Minibinder mutations against bacterial NADH-quinone oxidoreductase subunit I

Target sequence: MKKRIILRFKKNTIDKPIVYRLAKDFDLVYNILRANVSPRAESLMVMEIEGDEADFAKGVEYLKTWNIAIEPIGQDIARNEDKCVHCGLCTSVCATQALDIDRETMRVGFDYEKCVACELCVKVCPVKAMNVYFT

Starting binder, 85 residues: GPPTYIFQGVLEKDEDGKYVLTVEMTSKDEDDPRVLPNRFLVEIEDKDDVEEQLFLLARLIGGDPKEYEFDLDDDGNLVMKVVAQ

The site on this subunit has two adjoining parts. The binder's third strand runs along the target's V29–N36 strand, with binder L41 and E43 making backbone hydrogen bonds to target A35. The binder's first helix lies against target F9, D15, V19, I32, V37, P39 and M45, and binder D49 and E52 form salt bridges with target R40.

Every structure and effect here is computed, with outcomes judged from the predicted interface and not from measurement. Each step mutates the parent, the best design up to that point.

Step 1. Y5F/D46F/L60R ranks lower than the starting design and is dropped. In the parent, binder Y5 grazes target Y20, D46 has no stable contact, and L60 rests against target F9. The variant cannot be placed reliably. A charged arginine may suit the surroundings of F9 poorly, though the three mutations are not separated.

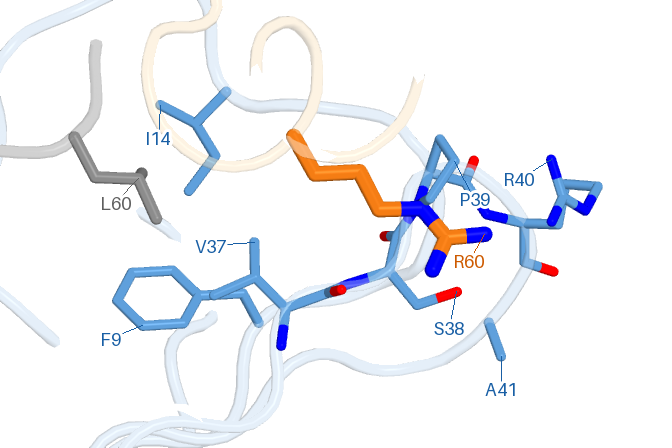
L60R laid onto the parent's pose near target F9, I14 and V37–A41, with the old side chain gray, the new one orange and target residues blue. In every panel, a dashed line is a polar contact in that particular model; some don't hold up in repeat predictions, and the text doesn't count them.

Step 2. D14N/L60Q is expected to enhance affinity and becomes the parent. Binder position 14 stays clear of the target. Like the leucine, binder Q60 touches target F9, but it adds hydrogen bonds to the backbone of target T13, I14, K16, I18 and V19, while its own backbone bond moves from V19 to Y20. A neutral amide can both donate and accept hydrogen bonds, making L60Q the likelier contributor.

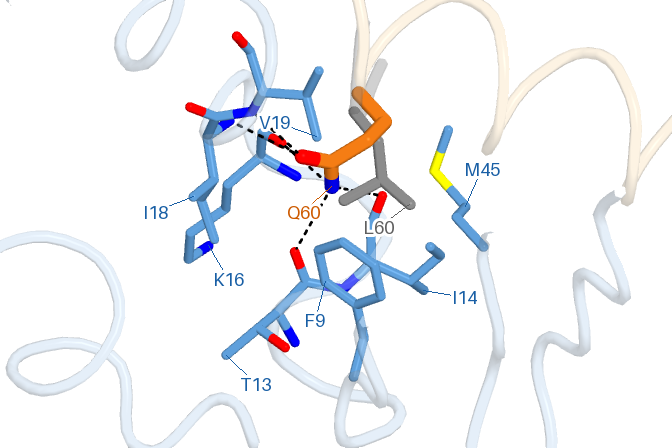
L60Q among target F9, T13, I14, K16, I18, V19 and M45.

Step 3. F40Q/I61Y ranks far lower, so the parent stays. Binder F40 covers target I32 and L33, and binder I61 meets target Y30 and I32. The variant's pose is uncertain, but a polar glutamine and a bulky tyrosine plausibly disturb this nonpolar cluster.

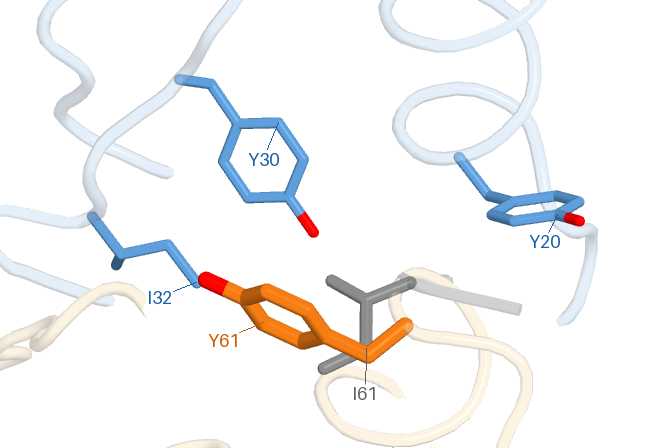
I61Y laid onto the parent's pose beside target Y20, Y30 and I32.

Step 4. R34Y/Q60E is expected to reduce affinity sharply and is discarded. In the parent, binder R34 leans on target A23 and K24. The variant has no dependable binding mode. Glutamate has the shape of binder Q60 but cannot donate hydrogen bonds, and its charge would probably be unwelcome near backbone carbonyls. R34Y may also contribute.

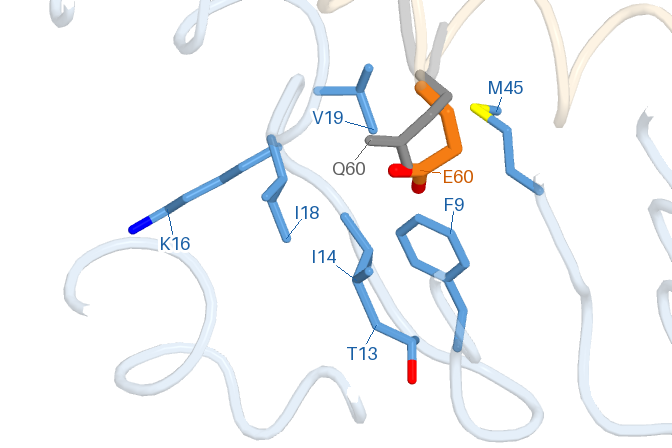
Q60E with target F9, T13, I14, K16, I18, V19 and M45.

Step 5. With V35M/I61D the design ranks much lower, and neither mutation is kept. Binder V35 and I61 both touch target Y30, and I61 also reaches I32. The new contacts cannot be read with confidence, but placing aspartate against these hydrophobic side chains is likely costly.

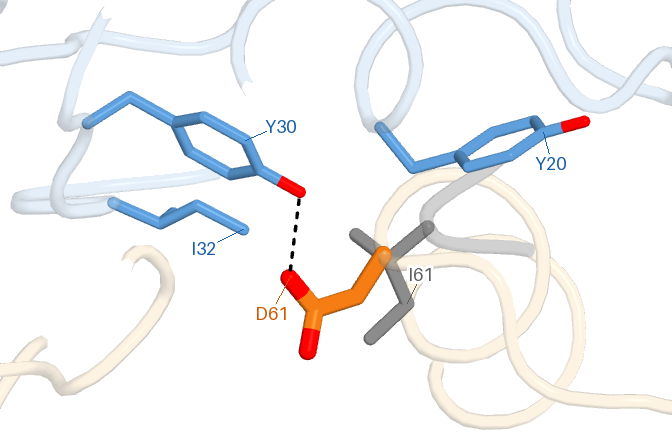
I61D near target Y20, Y30 and I32.

Step 6. L36A/N38M/E52R ranks lower and is set aside. In the parent, binder L36 only brushes target V29, N38 hydrogen-bonds to target N31 and the I32 backbone, and E52 sits against target P39. No reliable pose emerges. Methionine cannot replace the asparagine's bonds, and arginine at 52 may be repelled by target R40.

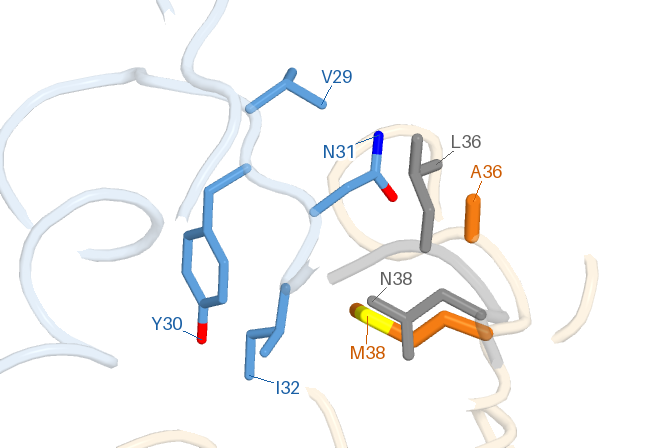
N38M and L36A along target V29–I32.

Step 7. V35F/R59Y is expected to reduce affinity greatly, leaving the parent unchanged. Binder V35 contacts target Y30, while R59 lightly touches the target's D15–P17 loop. The variant's placement is unclear. Phenylalanine may crowd Y30, and tyrosine removes a positive charge near target D15.

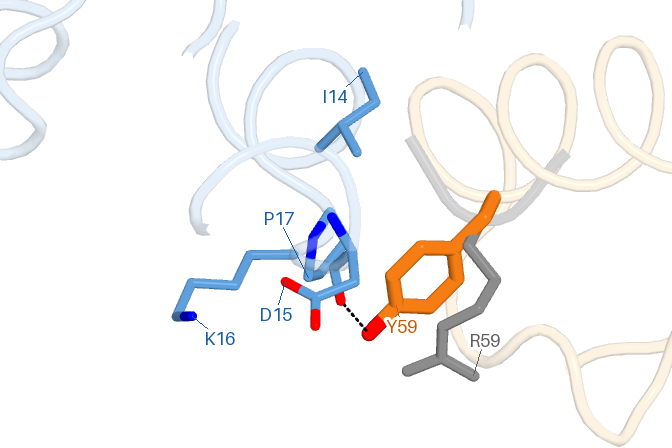
R59Y beside target I14–P17.

Step 8. F40L/L57Y ranks below the parent and is not kept. Binder F40 lies over target I32 and L33, and binder L57 against target V37 and M45. With no trustworthy pose for the variant, one can only infer that leucine covers less surface or that tyrosine is too large.

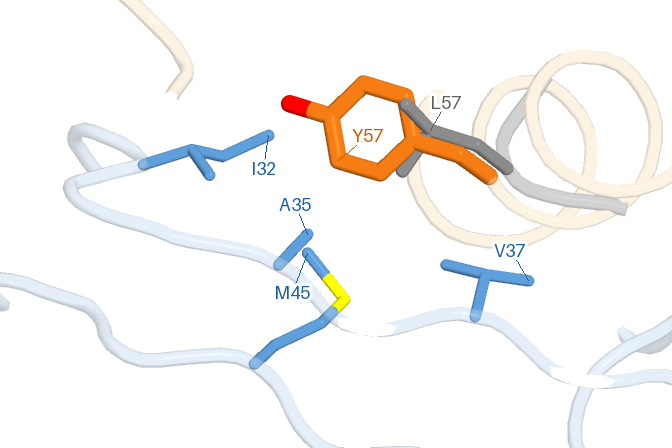
L57Y laid onto the parent's pose near target I32, A35, V37 and M45.

Step 9. Q60Y/I61V is expected to reduce affinity and is dropped, with its binding geometry unresolved. Tyrosine is unlikely to reproduce the bonds from binder Q60 to the target's backbone, and valine has less reach than binder I61 toward target Y30 and I32. Either could account for the loss.

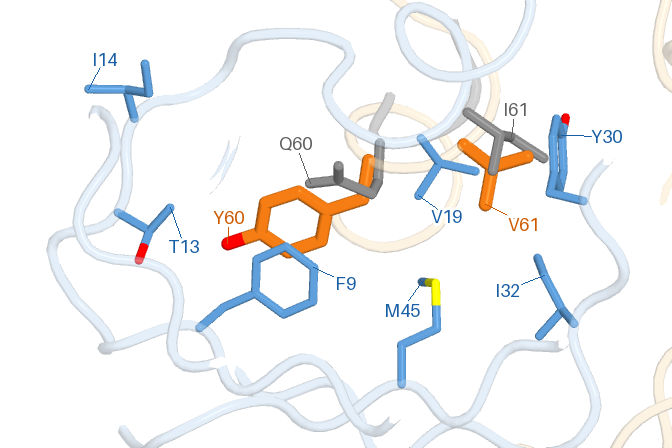
Q60Y and I61V with target F9, T13, I14, V19, Y30, I32 and M45.

Step 10. L36M/R59M ranks far lower, and the parent stands. Binder L36 and R59 have only glancing contacts, with target V29 and D15–P17 respectively, and the variant has no clear pose. Such light contacts do not explain so large a drop, although the charge lost at 59 may matter.

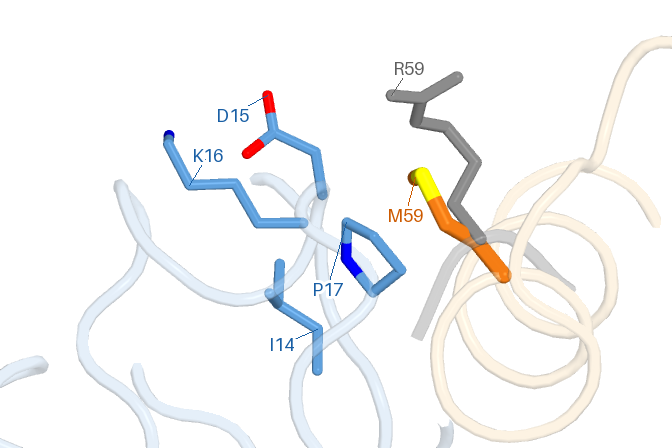
R59M next to target I14–P17.

Step 11. P37T/G62A ranks higher, and both mutations carry forward. Binder position 37 has no stable target contact either way, and position 62 still just grazes target Y20. Binder Q60 trades side-chain contact with target F9 and I18 for I14 and M45. The benefit may be indirect, since alanine favors a helix more than glycine does.

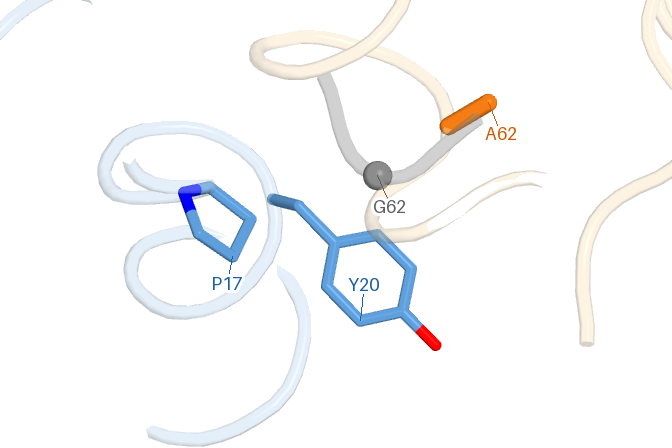
G62A near target P17 and Y20.

Step 12. N38W/L56V/R59Q is expected to reduce affinity substantially and is discarded. In the parent, binder N38 and R59 hydrogen-bond to the backbone of target I32 and D15 respectively, while L56 nestles against target D15, V37 and P39. The variant cannot be positioned with confidence. Tryptophan is far bulkier than asparagine, and valine and glutamine have shorter reach than the residues they replace, so any of the three may be responsible.

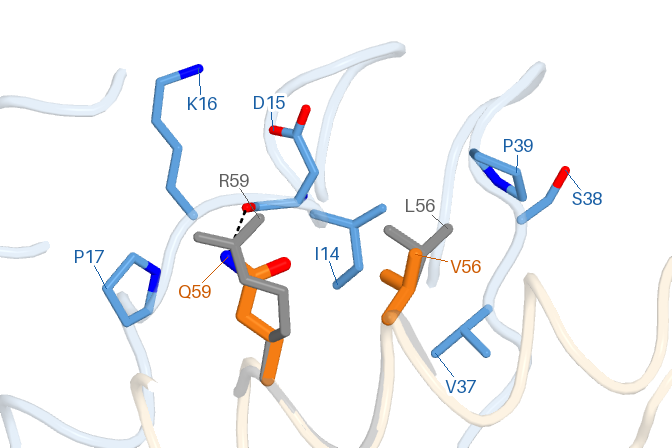
L56V and R59Q with target I14–P17 and V37–P39.

Step 13. F40Y/R59P ranks much lower and is not adopted, and its pose is in doubt. Tyrosine adds a hydroxyl where binder F40 meets target I32 and L33. Proline cannot make the bond from binder R59 to the target's D15 backbone, and it probably distorts the helix just before Q60.

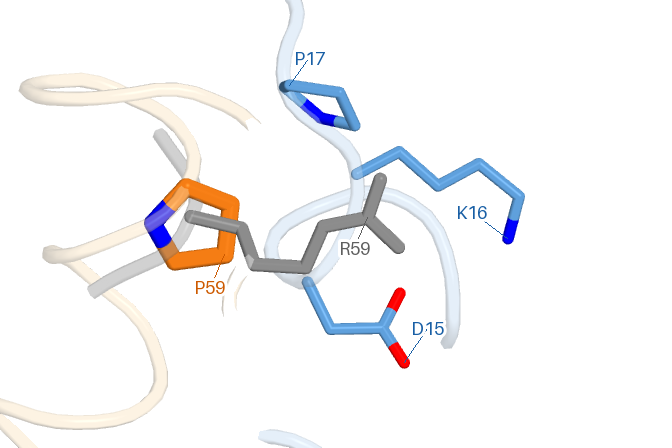
R59P beside target D15, K16 and P17.

Step 14. P3Y/L36K/E43D is expected to enhance affinity, making it the new parent. Binder positions 3 and 36 lack stable target contacts before and after. Binder D43 keeps the salt bridge to target R34 and the backbone bond to A35, but loses its hydrogen bond to N36 and its close packing with R34. Elsewhere, binder R34 gains contact with target Y30. These shifts do not clearly explain the gain.

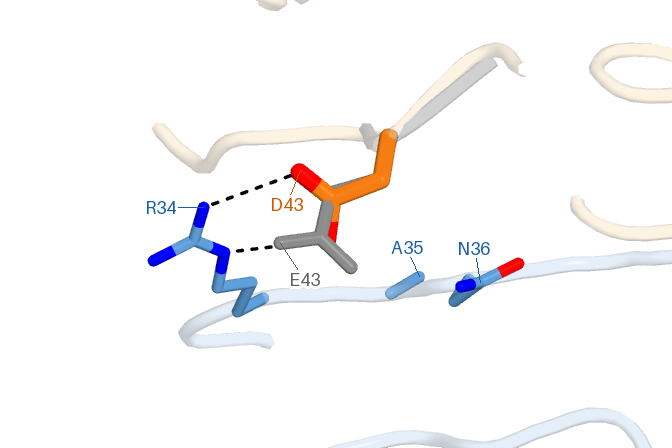
E43D with target R34, A35 and N36.

Step 15. P33G/D43E ranks higher and replaces the parent. Glycine gives up the faint contact of binder P33 with target A23 and V29. The restored binder E43 engages target R34, A35 and N36 just as aspartate does. Binder R34 loses target Y30, and binder L57 loses target A35. The contacts offer no reason for the improvement, and either acid appears workable at 43.

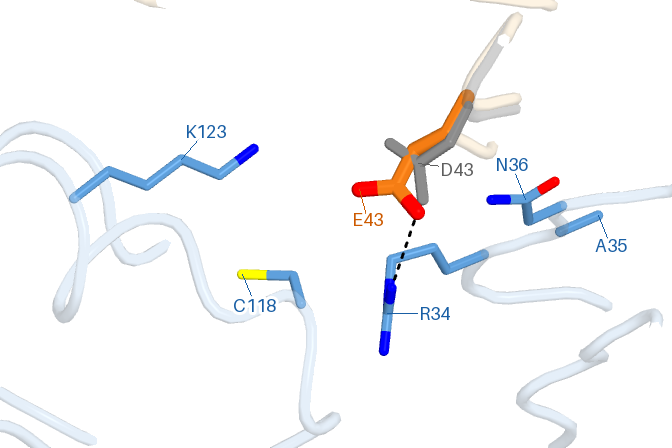
D43E with the old binder laid onto the new pose, showing target R34, A35, N36, C118 and K123.

Step 16. R39L/V42T is expected to reduce affinity markedly and is dropped. Binder position 39 swaps a light touch on target I32 for contact with L120. T42 hydrogen-bonds to the backbone of target A35, which valine only grazes, and binder N38 trades packing against target N31 for a hydrogen bond. However, binder F40 loses contact with target L33, and binder L41 loses its backbone bond to it. Weaker strand pairing may outweigh the new contacts.

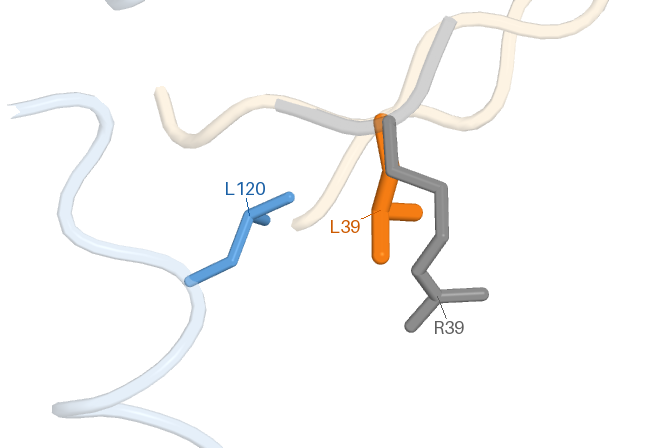
R39L with the old binder laid onto the new pose, showing target L120.

The best design comes from step 15 and carries P3Y/D14N/P33G/L36K/P37T/L60Q/G62A. It ranks far higher than the starting design, and its interface is predicted with confidence.

Final binder: GPYTYIFQGVLEKNEDGKYVLTVEMTSKDEDDGRVKTNRFLVEIEDKDDVEEQLFLLARQIAGDPKEYEFDLDDDGNLVMKVVAQ

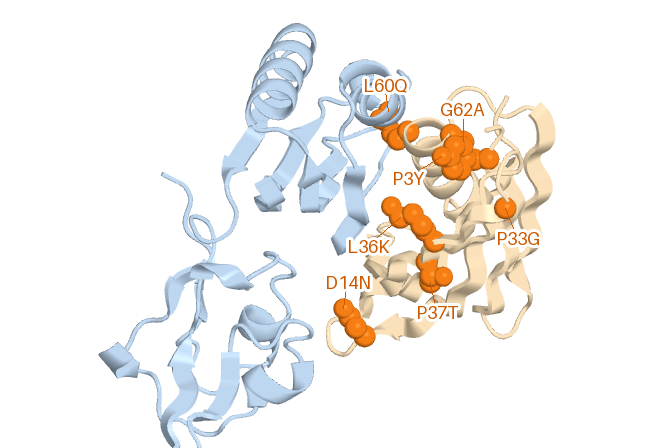
The final complex, with the target pale blue, the binder pale orange and side chains that differ from the start as orange spheres.

The predictions favor a binder that pairs with the target's strand and reaches the backbone around target I14–V19. On the binder's strand, this means backbone bonds from L41 to target L33 and A35, a small amide at 38 by target N31 and I32, phenylalanine at 40 over I32 and L33, and an acid at 43 facing target R34. On and just before the helix, it means glutamine at 60, arginine at 59 by target D15, aliphatic residues at 56, 57 and 61 against target V37, P39, M45 and I32, and acids at 49 and 52 facing target R40.

The predictions disfavor charged or aromatic residues at binder position 60, larger side chains at 35, replacing N38, F40, R59 or I61, and loosening the strand pairing. Because every step changes several residues at once, each of these preferences is an inference.